# Side-chain swaps in a minibinder against an AbiEii/AbiGii family toxin

The target, a bacterial nucleotidyl transferase of the AbiEii/AbiGii toxin family: MQEEVLAAFFRRERRFFVTGGAALAGFHLHHRRTADLDLFTTSADLDHADEALRAVAQELGGTIENKETAPTFRRRLVKRGKDRVMVDLVVDHTFQVDPEKQVFGDIRVDPPEEILANKLCALLSRSEIRDLVDVFALERAGYSVEDALPRAKRKDGAVTPGSLAWILSEIEIGDDASVPGDIPVPELRAFLQDLISRLGRLAYPTRSDDA

The starting binder, 94 residues long: SEEEKFEEKMKEAKEELLELMKESEDPEEVAEEFHKRIEEMFGMDLEDLKSVALTNLKLLKEEAGGDWEKAIEILPKGDFMDDIKFYVLRVAKQ

Computed backbone of the complex, before any changes:
């Protein structure tokens, strides 16, 4: 149902792009499933997109439920029978490393480098295992957390190696944790510890001489 | 200005931290005392400050190879005070 919602939405509203977990899972990495769509714009107008999403629900023979409405954020649940897609409409005022975005057919999609920087900002704002899984998958695909740090800092000045190490140290991955993408819990823990160690090295550089 | 007063407090906080580190090599003791002093200094409830400080002190000690005098030397070169600053500002905005 997500593909139908995306296709119908972008026929009606083209000032948005897909980002976050939906972009990673659906367009870049295919590393986990998601029922969520993250639709962002750098323009200030959510009204047209919200109307477009209502028209999409009608076209698909479904219904739409408002979960949250705010000046720069709207959360909508599109339903058809048992099928459900949570859609976030977001105005993103932050610095965009790549404002052009990638295009897949008529669908504009954030590139992996932008999404990684956004995920580092998101980890600092709140800690979720799903965001850690996405960072892990991005690194396995060849995208560097170290390279993303300056980009993330331009979006949110609070992002540093030290602040991320703090937030990551607060994440507890229990033996019974529900880990998206079927990653073994021990493997995700090993990644978490490795990432914290690397961030600590960046936060406190000790390589100033050979003496 | 309020910005100048804030930066003066951050400089004072750094000096107090360095003094605390000279008095104790236990990251937990340093973080706990630093937390109390910063809450008094800013007149704010900074619930997570001890956790931020403790995490950074442990990372710093590890990168210093367990050498606490070296940890004191490298602290000004790292993220510690910037992380404290951004945490305080983040709480103040909420």
């Amino acid at each position: 149902m997500q593909e139908e919602v995306l296709a119908a939405f972008f026929r009606r509203e083209r000032r948005f792009f897909v980002t976050g977990g939906a972009a990673l899972a659906g367009f870049h990495l295919h590393h986990r499933r998601t029922a969520d769509l993250d639709l962002f714009t750098t323009s200030a107008d959510l009204d047209h997109a919200d109307e477009a999403l209502r028209a999409v629900a009608q076209e698909l023979g479904g219904t739409i439920e408002n979960k949250e409405t705010a000046p720069t954020f709207r959360r909508r649940l599109v339903k058809r029978g048992k099928d459900r897609v949570m859609v976030d409409l977001v105005v993103d005022h932050t610095f965009q490393v790549d404002p052009e975005k990638q295009v897949f057919g008529d669908i504009r999609v954030d590139p992996p480098e932008e999404i990684l920087a956004n995920k580092l900002c998101a980890l600092l704002s709140r800690s979720e295992i799903r965001d850690l899984v996405d960072v892990f998958a991005l690194e396995r695909a060849g995208y560097s957390v170290e390279d993303a740090l300056p980009r993330a800092k331009r979006k949110d000045g609070a992002v540093t190696p030290g602040s991320l190490a703090w937030i990551l140290s607060e994440i507890e991955i229990g033996d019974d944790a529900s880990v998206p993408g079927d990653i073994p819990v021990p493997e995700l823990r090993a990644f978490l510890q490795d990432l914290i160690s690397r961030l600590g090295r960046l936060a406190y550089p000790t390589r100033s001489d050979d003496a | 200005s309020e910005e100048e007063k804030f930066e003066e407090k951050m400089k004072e906080a750094k000096e107090e931290l360095l003094e605390l580190m000279k008095e104790s090599e236990d990251p937990e003791e340093v973080a706990e005392e630093f937390h109390k002093r910063i809450e008094e200094m800013f007149g704010m409830d900074l619930e997570d400050l001890k956790s931020v400080a403790l995490t950074n002190l442990k990372l710093l000690k590890e990168e210093a190879g367990g050498d606490w005098e070296k940890a004191i030397e490298i602290l000004p070169k790292g993220d510690f005070m910037d992380d404290i600053k951004f945490y305080v500002l983040r709480v103040a905005k909420q």

The site centred on two helical stretches of the target, one bearing G162, S163 and W166, the other G200 and R201, with T160 and Y204 in adjoining loops. Binder helix 3 lay across the aromatic rings of W166 and Y204, while helix 5 met the region around T160 and G162.

Each candidate was made from the best design so far, the incumbent, and compared with it. All structures and changes in binding were computed; none was measured.

## 1. V52I and L60K

The first candidate carried two swaps in helix 3, where V52 rested on target W166 and L60 on target Y204. Predicted binding was greatly reduced, and no reliable bound structure emerged. Isoleucine may have fitted poorly against the tryptophan, or lysine may have put charge where a nonpolar contact was needed. The pairing left these explanations unresolved.

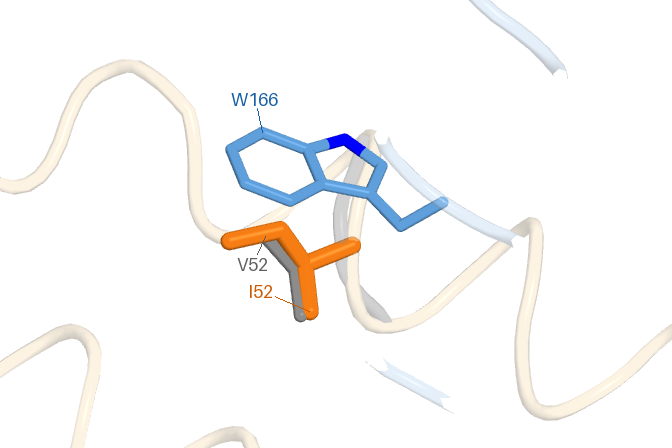
V52I overlaid on the incumbent's pose near W166, with the old side chain gray, the new one orange and the target blue. The close-ups each come from a single predicted structure, whose polar contacts are dashed; the text follows the consensus of the predictions, so the two can differ.

## 2. T55Y

Tyrosine replaced binder T55, another helix 3 residue lying against target W166. The swap sharply reduced predicted binding. The complex could not be modelled with confidence, but a plausible reason was that the large ring did not fit the space threonine had occupied.

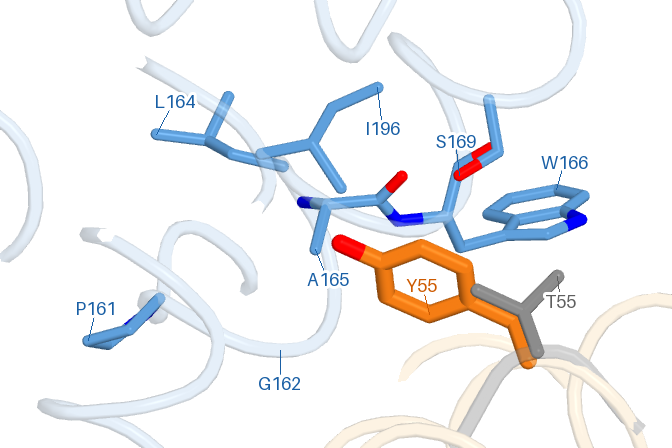
T55Y overlaid on the incumbent's pose, with target residues including G162, A165, W166 and I196.

## 3. R90H

In helix 5, R90 only grazed target L124 before being swapped for histidine. Predicted binding was reduced. H90 made no consistent contact with the target, suggesting that arginine's reach or positive charge was useful even at this edge of the site.

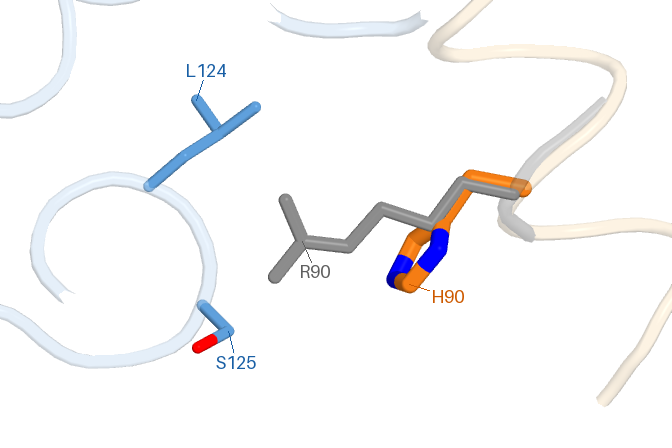
R90H beside target L124 and S125.

## 4. S51D and E63F

Binder S51, hydrogen-bonded to target W166 and E170, became aspartate. Farther along helix 3, E63, which lay against target G200, R201 and Y204, became phenylalanine. Together the swaps greatly reduced predicted binding and left the binder's placement uncertain. Aspartate might have repelled E170, and phenylalanine might have crowded its neighbours, but neither was tested alone.

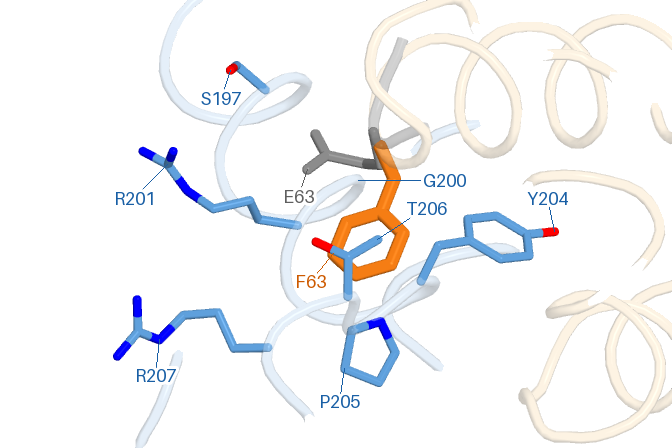
E63F overlaid on the incumbent's pose, with target residues including G200, R201 and Y204.

## 5. S51R and G78W

Here arginine replaced S51, the binder's hydrogen-bonding partner for target W166 and E170. Tryptophan replaced G78, a binder loop residue that brushed target A203 and Y204. Predicted binding was reduced by a wide margin, with no dependable arrangement of the complex. Either swap could have added too much bulk, and losing glycine could also have strained the loop.

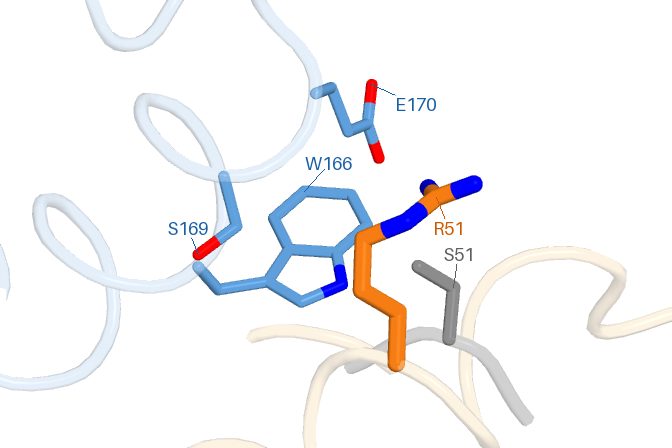
S51R with target W166, S169 and E170.

## 6. N56V

Within helix 3, N56 both leaned on target Y204 and hydrogen-bonded to it. Swapping it for valine strongly reduced predicted binding, and the binder could no longer be placed reliably. Valine's side chain cannot form hydrogen bonds, so loss of the polar link was a likely cause.

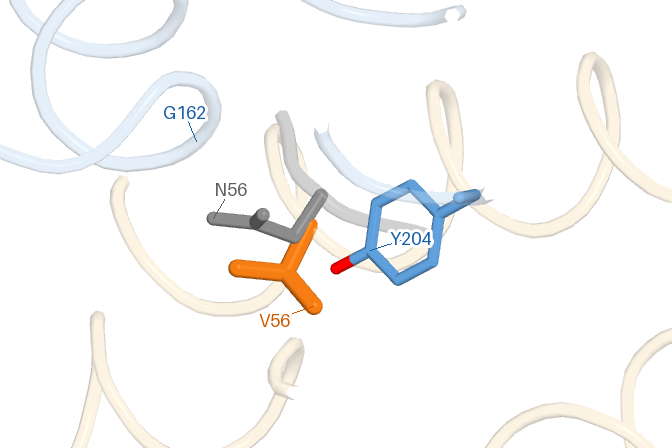
N56V overlaid on the incumbent's pose near target G162 and Y204.

## 7. V52L

Leucine replaced binder V52, which sat against target W166. Predicted binding was greatly improved, and this candidate became the incumbent.

L52 still touched W166. Nearby, binder N56 gained packing against target G162 and a hydrogen bond to its backbone, while binder S51 lost its bond to target E170. Leucine branches farther from the backbone than valine or isoleucine and suits helices better, so it may have let helix 3 settle more snugly.

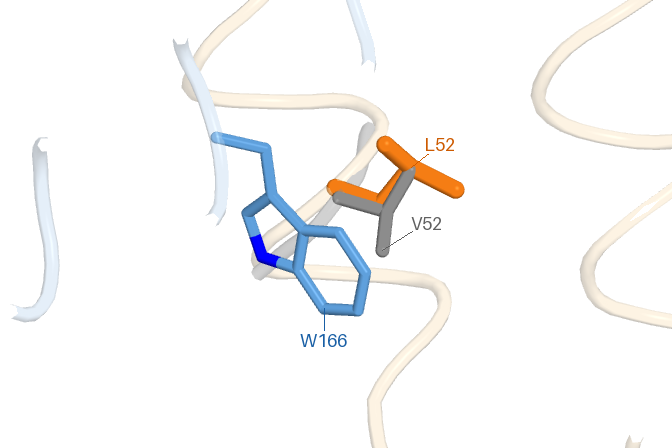
V52L beside target W166.

## 8. T55Q and L59I

With L52 carried forward, glutamine replaced binder T55, next to target W166, and isoleucine replaced binder L59, which covered target G200 and Y204. The result was much reduced predicted binding and no trustworthy model of the complex. A longer polar side chain at 55 or altered branching at 59 could each have disturbed the close fit of helix 3.

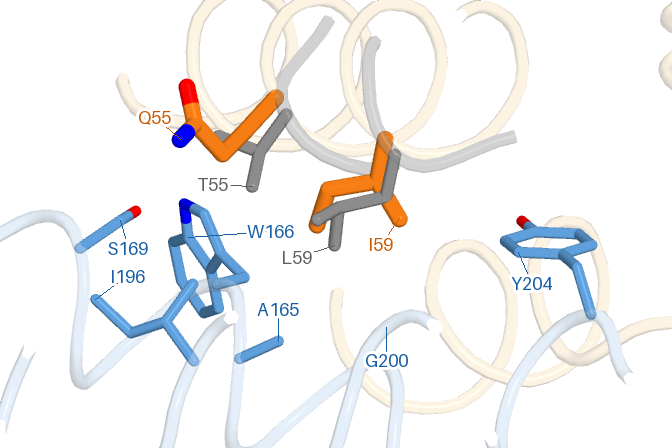
L59I and T55Q among target residues including W166, G200 and Y204.

## 9. E63D and D83S

Both swaps shortened a binder side chain. E63 had lain along target G200, R201 and Y204, while D83 in helix 5 had hydrogen-bonded to target T160 and the backbone of S163. Predicted binding was improved, and both swaps entered the incumbent.

D63 touched R201 and hydrogen-bonded to its backbone, S83 kept the bond to T160, and binder R90 now packed against target L124. Serine may have offered a polar contact without the cost of partly burying a charge, although the gain could not be assigned to either swap.

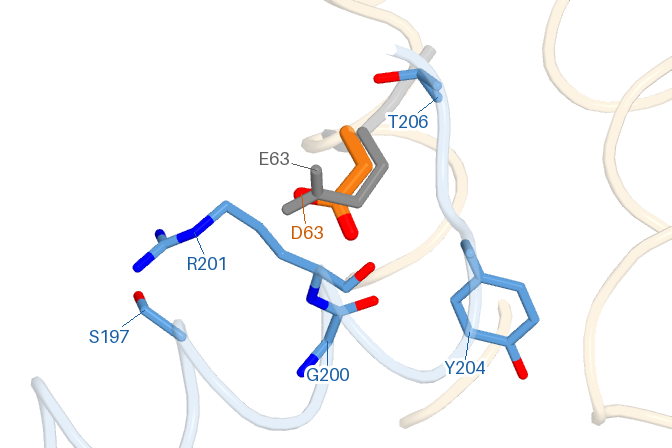
E63D with target residues including G200, R201 and Y204.

## 10. S83T

Binder S83, hydrogen-bonded to target T160, was swapped for threonine. Predicted binding was essentially unchanged, so serine stayed. T83 preserved the bond and added packing against target G162 and S163, but binder Y87 lost its contact with target W166. The hydroxyl common to both residues seemed sufficient, with the other differences perhaps cancelling.

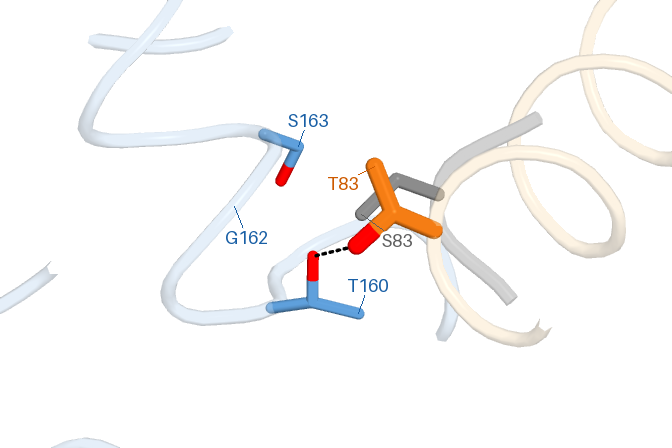
S83T with target T160, G162 and S163.

## 11. S51W and L60E

Tryptophan replaced binder S51, which hydrogen-bonded to target W166, and glutamate replaced binder L60, which rested on target Y204. This pair severely reduced predicted binding, leaving no convincing bound structure. Crowding at 51 was one possible cause. Another was charge in place of a nonpolar contact at 60, as in candidate 1.

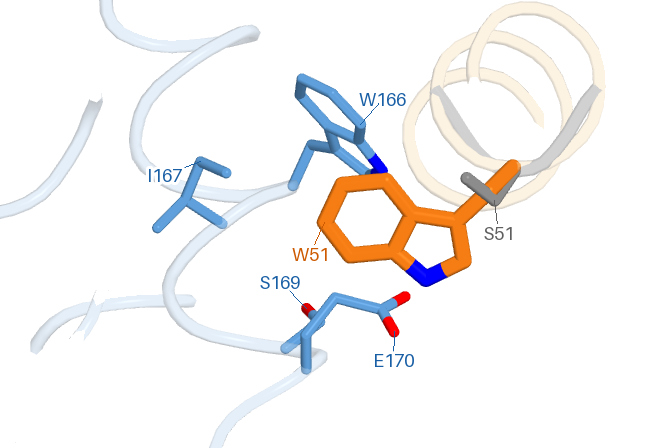
S51W overlaid on the incumbent's pose near target W166, I167, S169 and E170.

## 12. L59Y and D82H

Binder L59, seated against target G200 and Y204, became tyrosine, while D82 in helix 5, in marginal contact with target T160, became histidine. Predicted binding was greatly reduced, and the new contacts could not be established. The closer involvement of position 59 made an oversized ring there the likelier cause, though H82 could have contributed.

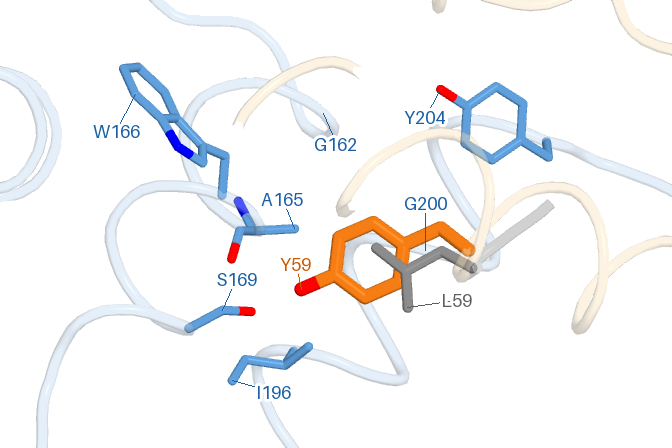
L59Y overlaid on the incumbent's pose, with target residues including A165, I196, G200 and Y204.

## 13. N56Q and S83T

Binder N56 touched target G162 and Y204, hydrogen-bonding to the glycine's backbone and to the tyrosine. It became glutamine, while binder S83, bonded to target T160, became threonine. For this candidate, predicted binding was reduced.

Q56 retained the hydrogen bonds but no longer packed against Y204, and T83 made the same contacts as in candidate 10. Because S83T alone had been neutral, glutamine's extra length was the probable cause. Position 56 appeared to need the shape of asparagine as well as its amide.

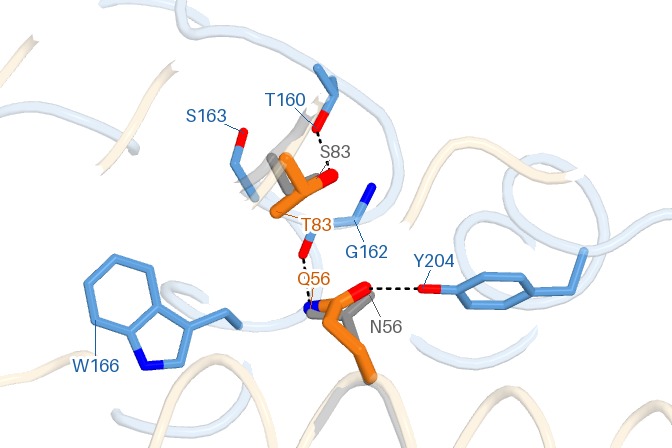
N56Q and S83T with target T160, G162, S163, W166 and Y204.

## 14. F86I

In helix 5, F86 lay over target G157 and A158. Its swap to isoleucine reduced predicted binding. I86 reached only A158, but that alone did not establish that the lost G157 contact mattered. Branching close to the backbone might instead have been awkward at this position.

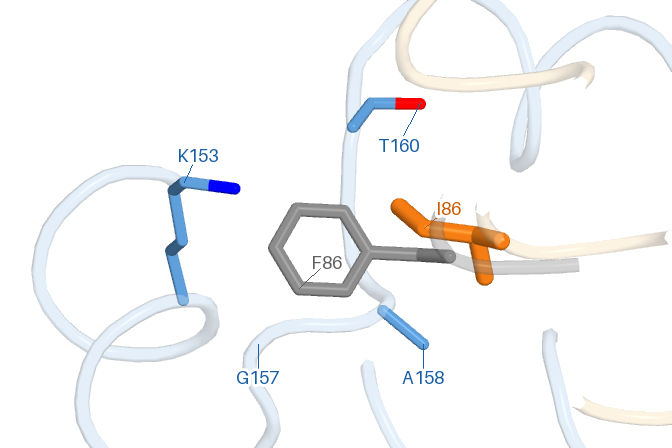
F86I with target K153, G157, A158 and T160.

## 15. D63E and F86G

Binder D63, which touched target R201 and hydrogen-bonded to its backbone, returned to glutamate. Binder F86, over target G157 and A158, became glycine. The combination improved predicted binding and became the incumbent.

E63 again spanned target G200, R201 and Y204, whereas G86 scarcely reached A158. The phenyl ring was therefore dispensable in this setting, and lost contact was a doubtful explanation for candidate 14. Broader packing at 63, relief of crowding at 86, or both could have supplied the gain.

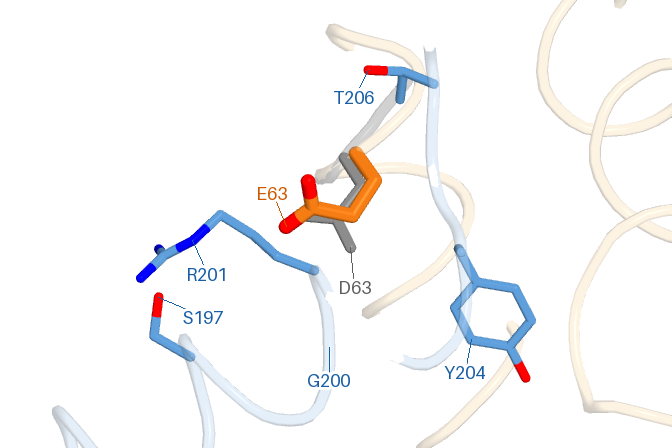
D63E with target residues including G200, R201 and Y204.

## 16. L59N

Asparagine, similar in size to leucine but polar, replaced binder L59 against target G200 and Y204. Predicted binding was reduced. N59 kept only the G200 contact, binder N56 lost its hydrogen bond and packing with Y204, and I74 in helix 4 also lost its packing on that ring. Leucine had probably helped to hold a whole cluster together around the tyrosine.

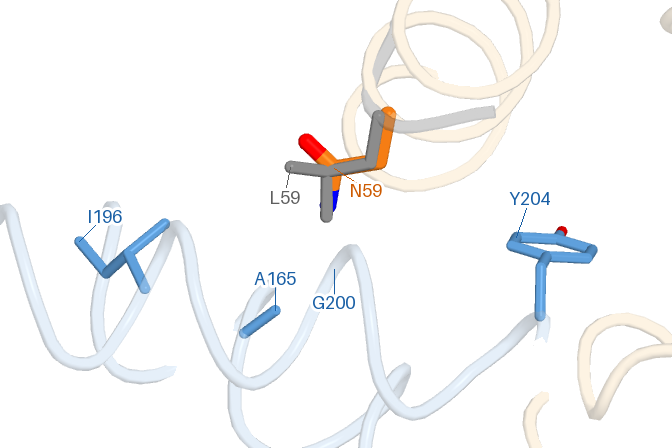
L59N with target A165, I196, G200 and Y204.

## 17. S51E and R90K

Glutamate replaced binder S51, hydrogen-bonded to target W166. Lysine replaced binder R90, which by now lay against target L124 and bonded to its backbone. Predicted binding was about unchanged, and the incumbent stood.

E51 only skimmed target W166 and E170, while K90 formed a salt bridge with target D156. The new ion pair may have offset the lost bonds, or each swap may have mattered little. Either way, serine at 51 was not indispensable.

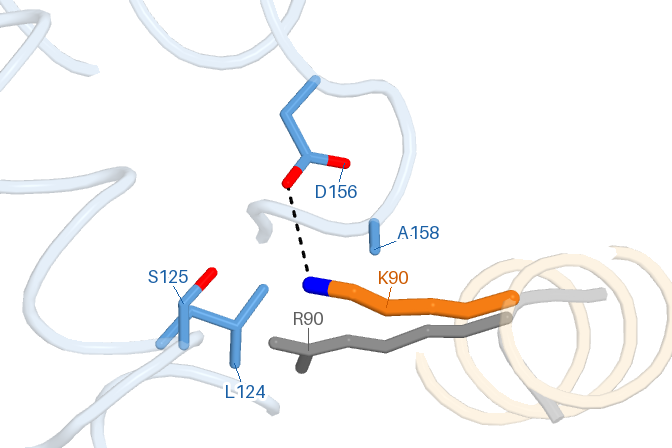
R90K with target L124, S125, D156 and A158.

## The resulting design and the needs of the site

The best design overall was candidate 15: SEEEKFEEKMKEAKEELLELMKESEDPEEVAEEFHKRIEEMFGMDLEDLKSLALTNLKLLKEEAGGDWEKAIEILPKGDFMDSIKGYVLRVAKQ

It differed from the start by V52L, D83S and F86G. Its predicted binding was greatly improved over the start, and its interface was modelled with confidence. Of these swaps, only V52L had been tested alone.

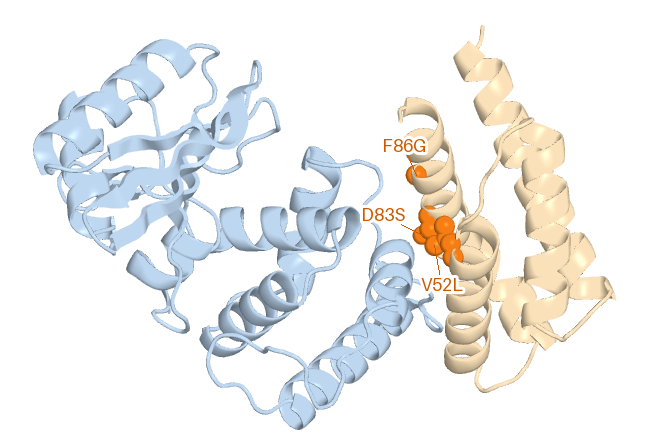
The whole final complex, with the target pale blue, the binder pale orange and side chains that differ from the start as orange spheres.

The predictions favored a binder whose helix 3 fitted closely around target W166 and Y204. Binder D48, S51, L52 and T55, joined by Y87, surrounded W166, with leucine clearly preferred to valine at 52. Binder N56, L59, L60, E63, I74 and F80 gathered around Y204. There the preferred side chains were asparagine at 56, bridging to the backbone of target G162, and nonpolar leucine at 59 and, less certainly, 60.

Along helix 5, the favored design kept D79, never varied, bonded to the backbones of target G162 and A203. A small hydroxyl residue at 83 suited target T160, and a long, positively charged side chain suited position 90. Glycine was acceptable at 86 alongside E63.

The predictions argued against tyrosine at 55, valine or glutamine at 56, asparagine at 59, isoleucine at 86 and histidine at 90. Very bulky residues at 51, reshaped side chains at 59 and charge at 60 also appeared unfavorable, although that evidence came only from paired swaps.